A binder to this site on a gammaproteobacterial Roadblock/LAMTOR2 domain-containing protein faced a mixed chemical problem. Leucine, isoleucine and phenylalanine side chains on the strands lay beside loops rich in polar groups, so hydrophobic surface had to be covered without leaving buried donors and acceptors unpaired. All structures and outcomes below were computed, and none was tested experimentally.

Target sequence: MTRKTKKKGFILTLDKHTLALKLIASIIRLQNLYILLDSKGRQVSYAKLTGNAGTTDVDADACTQEIIKSDSFIELGNGNHVRCSTIEAVETCSGREHKGILIRGEGDAILSFLPISQLEAREKVADALHGALVSYEAGKFVQPDLTKILFTH

Starting nanobody (VHH): DVQLVESGGGLVQAGGSLRLSCAASGFTLSDYFMYWGRQAPGKGREWVSGINPRDGSTAYASSVKGRFTISRDNAKNTLYLQMNNLKPEDTALYYCARLNSRGIGDDLFYWGQGTQVTVSS

Backbone model:
Amino acid sequence: MTRKTKKKGFILTLDKHTLALKLIASIIRLQNLYILLDSKGRQVSYAKLTGNAGTTDVDADACTQEIIKSDSFIELGNGNHVRCSTIEAVETCSGREHKGILIRGEGDAILSFLPISQLEAREKVADALHGALVSYEAGKFVQPDLTKILFTH
Amino acid sequence: DVQLVESGGGLVQAGGSLRLSCAASGFTLSDYFMYWGRQAPGKGREWVSGINPRDGSTAYASSVKGRFTISRDNAKNTLYLQMNNLKPEDTALYYCARLNSRGIGDDLFYWGQGTQVTVSS
Repeated sequence: MTRKTKKKGFILTLDKHTLALKLIASIIRLQNLYILLDSKGRQVSYAKLTGNAGTTDVDADACTQEIIKSDSFIELGNGNHVRCSTIEAVETCSGREHKGILIRGEGDAILSFLPISQLEAREKVADALHGALVSYEAGKFVQPDLTKILFTH
Repeated sequence: DVQLVESGGGLVQAGGSLRLSCAASGFTLSDYFMYWGRQAPGKGREWVSGINPRDGSTAYASSVKGRFTISRDNAKNTLYLQMNNLKPEDTALYYCARLNSRGIGDDLFYWGQGTQVTVSS
């Protein structure tokens, strides 16, 4: 079995709360902030992208790395990450207002969105995510390489 | 309908102070993580400060820590940003925001039109 062993643990969030790693299903990257969501798409905390060097404060990048090392997370290429075990659907959005890949969690929650304007790129990304999730279910998760698709489309 | 209306911006000299307000309607402000963000011309949106609904604990971007204070008045359903010792680099459109759990892309947050802060040297 090549499946990544789940790590138990806690993080100290930017607002100084102790949060169990297992509760975090999605990481949404903004320019200087990460927003942390649970499997129902509800915000449980946030982390900044930069820490205070030479202090006891937790670096946001270090905090994010601790979260994504705790389990198998799909990296979407826009800085967003989603815990594989919480994904209930991967949907292609081809509507007029929103084009891209929508990832859903528990109770039809929105966990993440990857905007992709080109139809062919959306289809290739959807295929790559499907393959990654199938491999995850088989205990053989490998991070899908989305950068080639996104940079050429 | 969720609405956020910012006010209190203006022109101020460096070293001065301003207090921004964000009147919220359509939801109870104290139930949600609330944010102040800002956007300078030609730049992306930058998070400034946040307040946790659970206990009112606060967090700040490093560039404003010690100068800005986020607070709320639950009776008025209003969020505040006290800005002290303002610098020209604080010049931006300031907006308050709440996560839209049903939003995607640019609709990930509810936010208002914003209030302009201009700091002259």

Numbering ran sequentially along each chain, not by an antibody scheme, and residues belong to the binder unless marked as the target's. Each mutant was made from and compared with the reference, the best design up to that point.

The first mutant combined F33L, N52G and L99I. In CDR1, F33 lay along target Q43 to Y46; in CDR2, N52 hydrogen-bonded to target D15 and H17; and in CDR3, L99 grazed target I35, L37 and Q43. Predicted binding was much weaker. No reliable pose emerged, but the loss of an aromatic face and of a hydrogen-bonding amide were both plausible causes.

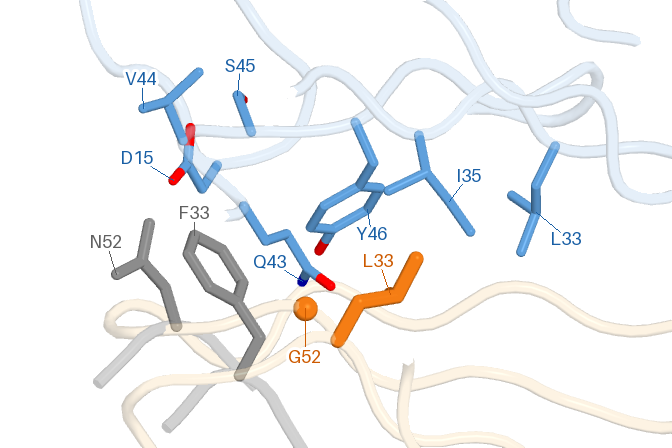
F33L and N52G near target D15 and Q43 to Y46, with old side chains gray, new ones orange and target residues blue. The close-ups each come from a single predicted structure, whose polar contacts are dashed; the description keeps to bonds found in a majority of the models.

S57R and A59S both fell in CDR2, where S57 skirted target D15, H17 and Y46, and A59 rested against target L14 and Y46. The pair was predicted to be very harmful. The binder could not be placed with confidence; arginine may have been too bulky, or serine too polar for its neighbors.

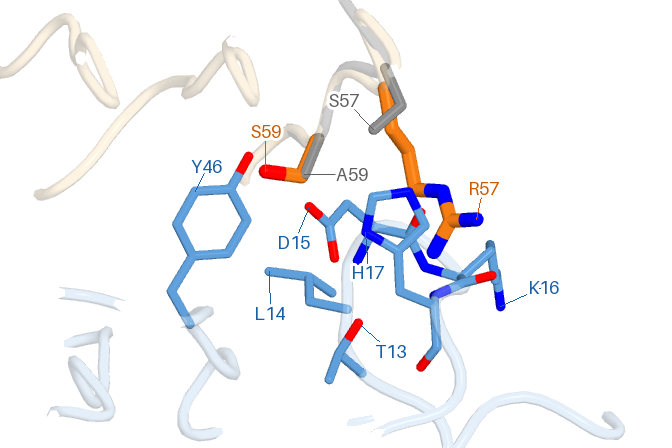
A59S and S57R, overlaid on the reference pose, near target L14, D15, H17 and Y46.

A59V and L99F enlarged the alanine beside target L14 and Y46 and the leucine at the edge of target I35, L37 and Q43. Predicted affinity rose, and this mutant became the reference. V59 added contacts with target D15 and L49, while F99 settled against the residues that leucine had only grazed. Framework W47 gained a hydrogen bond to the target L30 backbone, although G50 lost its bond to target Y46. Fuller nonpolar packing probably helped, but neither swap was tested alone.

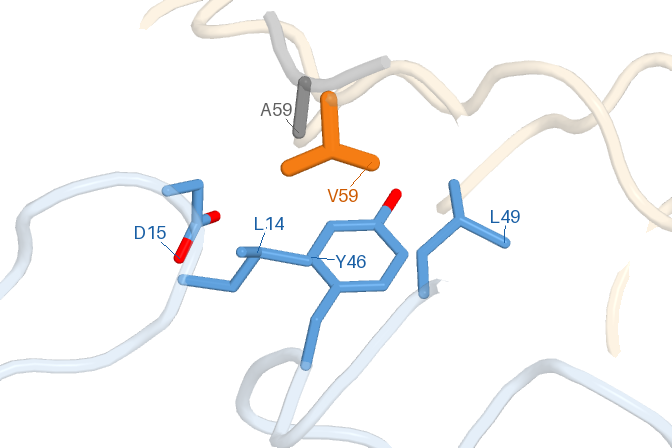
A59V among target L14, D15, Y46 and L49.

Next came F33W, R54D and R102E. F33 covered target Q43 to Y46, whereas R54 in CDR2 only brushed target H17, L19 and V44, and R102 in CDR3 scarcely reached target I110. Predicted binding was stronger, and all three swaps were carried into a new reference. W33 extended to target A47 and hydrogen-bonded to the target V44 backbone, and both D54 and N52 bonded to target S45, though N52 lost its bond to target D15. The indole NH, a donor that phenylalanine lacks, and the short aspartate may both have suited this polar loop. E102 remained peripheral.

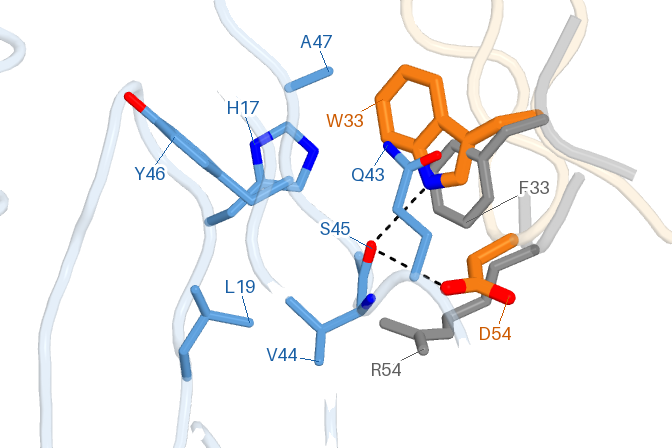
F33W and R54D beside target H17 and Q43 to A47.

D55N, V59A and E102D altered a hydrogen-bond partner of target H17, the valine now leaning on target L49, and a marginal neighbor of target I110. Predicted affinity fell sharply. N55 still bonded to target H17, but A59 lay against target L14, D15 and Y46 in a shifted pose, and the backbone partner of W33 changed from target V44 to Q43. Shortening the valine might have allowed this slip, although the other swaps could have contributed.

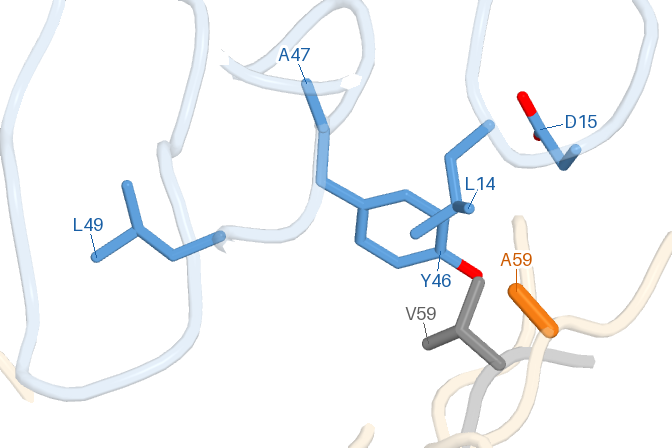
V59A with target L14, D15, Y46 and L49.

W33F and L108Y replaced the tryptophan on the target Q43 to A47 loop and a CDR3 leucine that hardly met target L30. This mutant was expected to reduce affinity greatly. Y108 gained contacts with target I28 and L30 and a bond to the target F113 backbone. F33 still covered the loop but could not bond to it, and N52 and D54 lost their bonds to target S45. Those losses apparently outweighed anything tyrosine added.

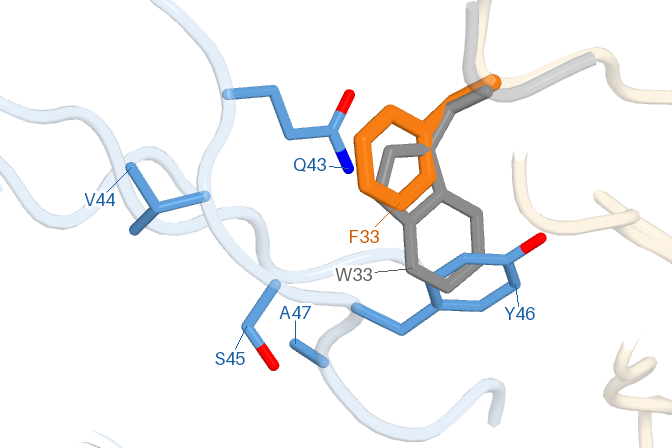
W33F against target Q43 to A47.

W33N, S101G and L108R changed the same tryptophan and leucine, along with a CDR3 serine in light contact with target G41 and I110. Predicted affinity was far lower. R108 reached target I110 and bonded to its backbone, but N33 touched only target Q43, and both bonds to target S45 again disappeared. This suggested that the large ring helped to hold CDR2 against the loop.

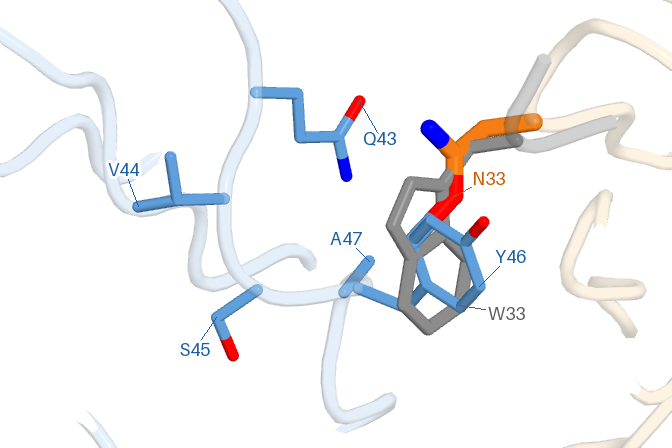
W33N against target Q43 to A47.

F99T and I104K put polar side chains into CDR3, where F99 lay on target I35 and L37, and I104 nestled among target H98, L102, I110 and F113. The pair was predicted to be roughly harmless, and the reference was retained. Both new residues made only glancing contact, and the pose shifted, costing W33 its bond to target V44. New hydrogen bonds from D55 to target Y46 and from the G103 backbone to target R104, with W47 against target L30, may have compensated.

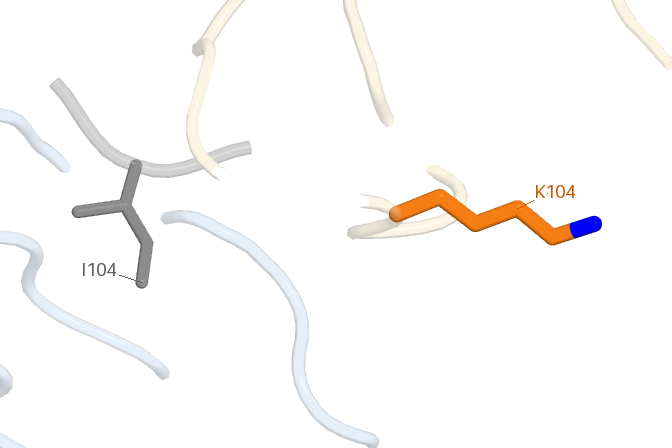
I104K, with the old binder overlaid on the new pose and no target residue near enough to draw.

V59N and F109N introduced amides where valine met target L49 and a CDR3 phenylalanine met target L30 and L33. Predicted binding was much weaker, with no trustworthy pose. Asparagine was probably a poor partner for these leucines, since burying an unpaired amide is costly.

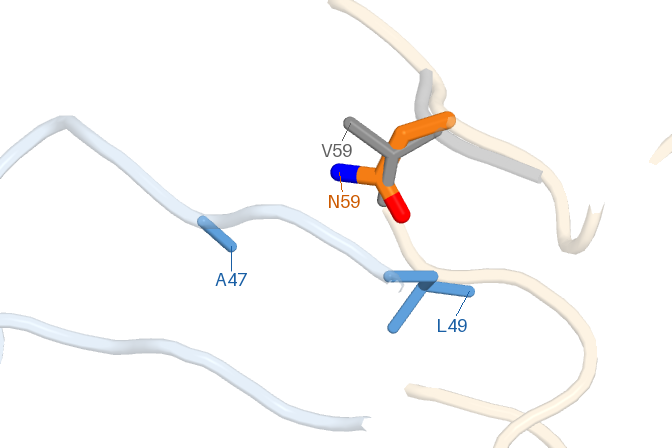
V59N, overlaid on the reference pose, near target A47 and L49.

Another mutant carried W33I, D55Q and S101L. W33 had spanned the target Q43 to A47 loop, D55 had bonded to target H17, and S101 had skimmed target G41 and I110. Predicted affinity dropped steeply. Without a dependable pose the cause stayed uncertain, although isoleucine offered neither the flat face nor the donor of tryptophan.

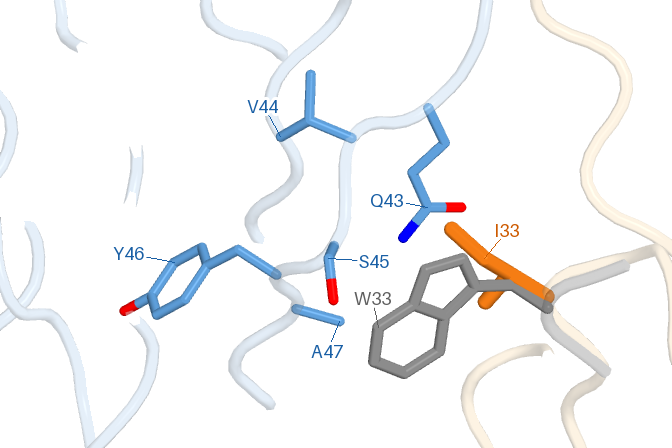
W33I, overlaid on the reference pose, beside target Q43 to A47.

W33N and V59A shortened the side chains resting on the target Q43 to A47 loop and on target L49. The combination was predicted to be very harmful, and no credible complex was obtained. Each swap had appeared in an earlier poor mutant, consistent with a need for bulk along this stretch.

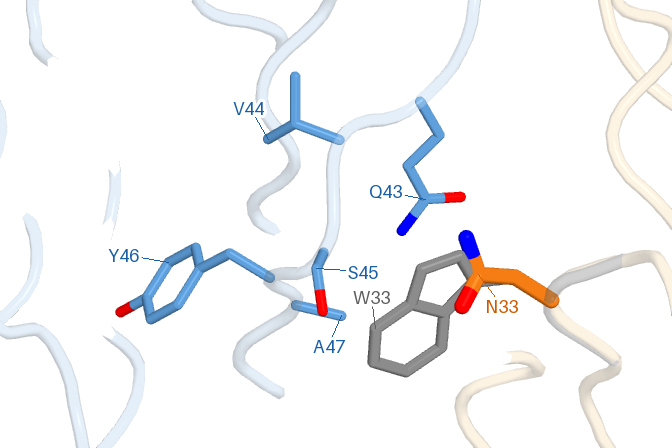
W33N, overlaid on the reference pose, beside target Q43 to A47.

D54Q and G105Y replaced the aspartate bonded to target S45 and a CDR3 glycine just within reach of target F113. Predicted binding was far weaker, and the pose was unresolved. Glutamine may have been too long to keep the bond, or tyrosine may have crowded or stiffened CDR3.

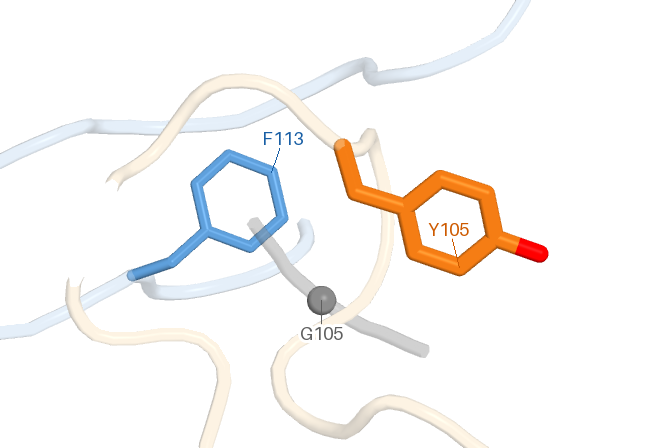
G105Y, overlaid on the reference pose, near target F113.

W33K, V59M and F109Q placed flexible side chains at positions that had contacted, respectively, the target Q43 to A47 loop, target L49, and target L30 and L33. The swaps were expected to reduce affinity severely. No pose was secure enough to interpret, but removing two aromatic rings plausibly cost much of the packing.

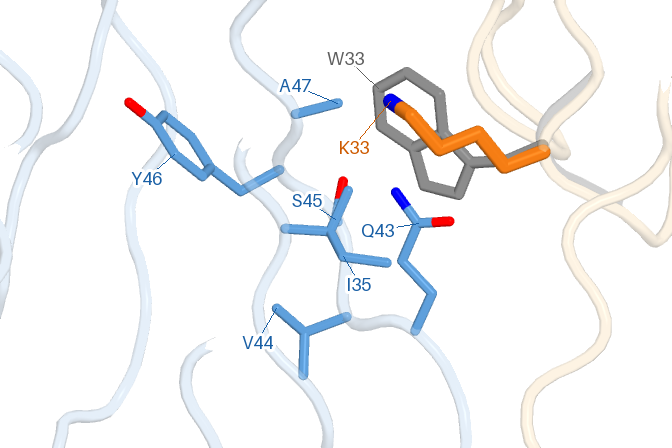
W33K, overlaid on the reference pose, near target I35 and Q43 to A47.

S101A and G105K changed two small CDR3 residues with only faint contacts, the former with target G41 and I110 and the latter with target F113. Predicted affinity was much lower, and the binder found no reliable placement. The contacts did not explain this; an effect on loop conformation was possible.

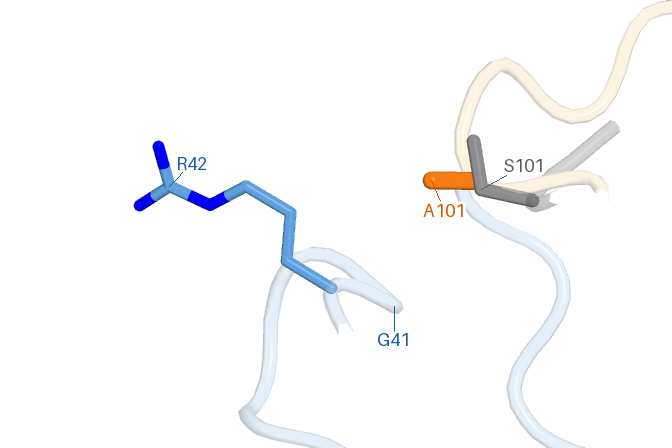
S101A near target G41 and R42.

V59I, E102Y and G105V enlarged the valine on target L49 and two residues at the fringe of target I110 and F113. Predicted binding was far weaker. I59 contacted target A47, K48 and L49, Y102 met target A109, and V105 grazed target I110. The backbones of S101 and D106 gained hydrogen bonds, but I104 left target H98, L102 and I110. Every mutant lacking G105 had fared badly, so glycine may have supported the shape of CDR3, though it was never swapped alone.

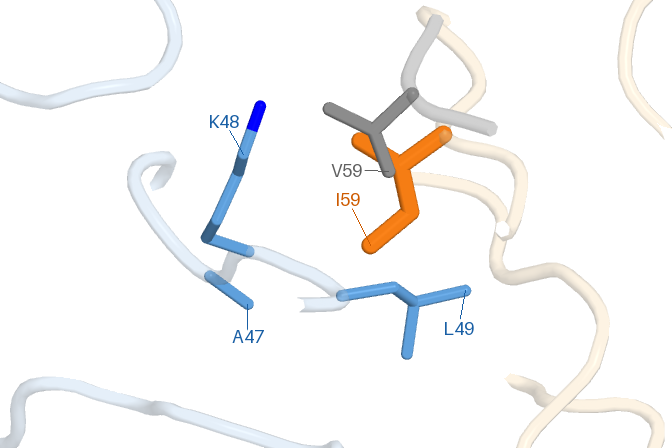
V59I beside target A47, K48 and L49.

The best design overall was the fourth mutant, which carried F33W, R54D, A59V, L99F and R102E. Its predicted binding was far stronger than that of the start, and its interface was modelled with confidence.

Final sequence: DVQLVESGGGLVQAGGSLRLSCAASGFTLSDYWMYWGRQAPGKGREWVSGINPDDGSTVYASSVKGRFTISRDNAKNTLYLQMNNLKPEDTALYYCARFNSEGIGDDLFYWGQGTQVTVSS

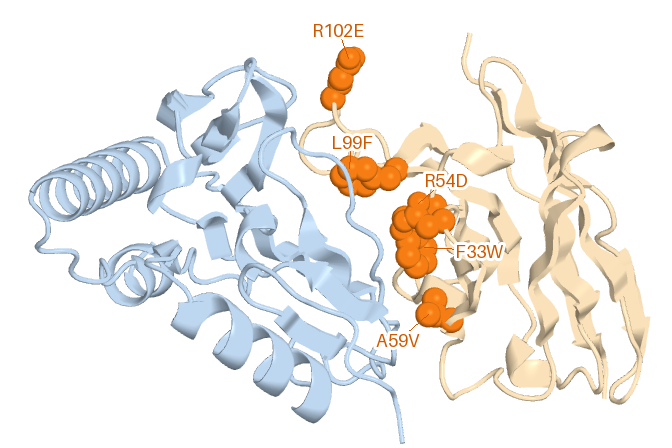
The whole final complex, with the target pale blue, the binder pale orange and side chains that differ from the start as orange spheres.

Because swaps always came in groups, the preferences at single positions remained inferences. The predictions favored tryptophan at 33, covering the target Q43 to A47 loop and bonding to its backbone, and short polar residues at 52, 54, 55 and 57 to pair with target H17 and S45. They also favored valine at 59 against target L49, and the best design kept aromatic Y35, W47 and F109 over target L30 to L33. Hydrophobic F99 and I104 covered the target's strands, although their joint replacement was tolerated in a shifted pose, and D107 near target E97 remained a possible, untested repulsion. The predictions argued against smaller residues at 33, polar replacements at 59 and 109, any of the side chains tried at 105, and new peripheral contacts gained while the hydrogen bonds to target V44 and S45 were lost with the tryptophan.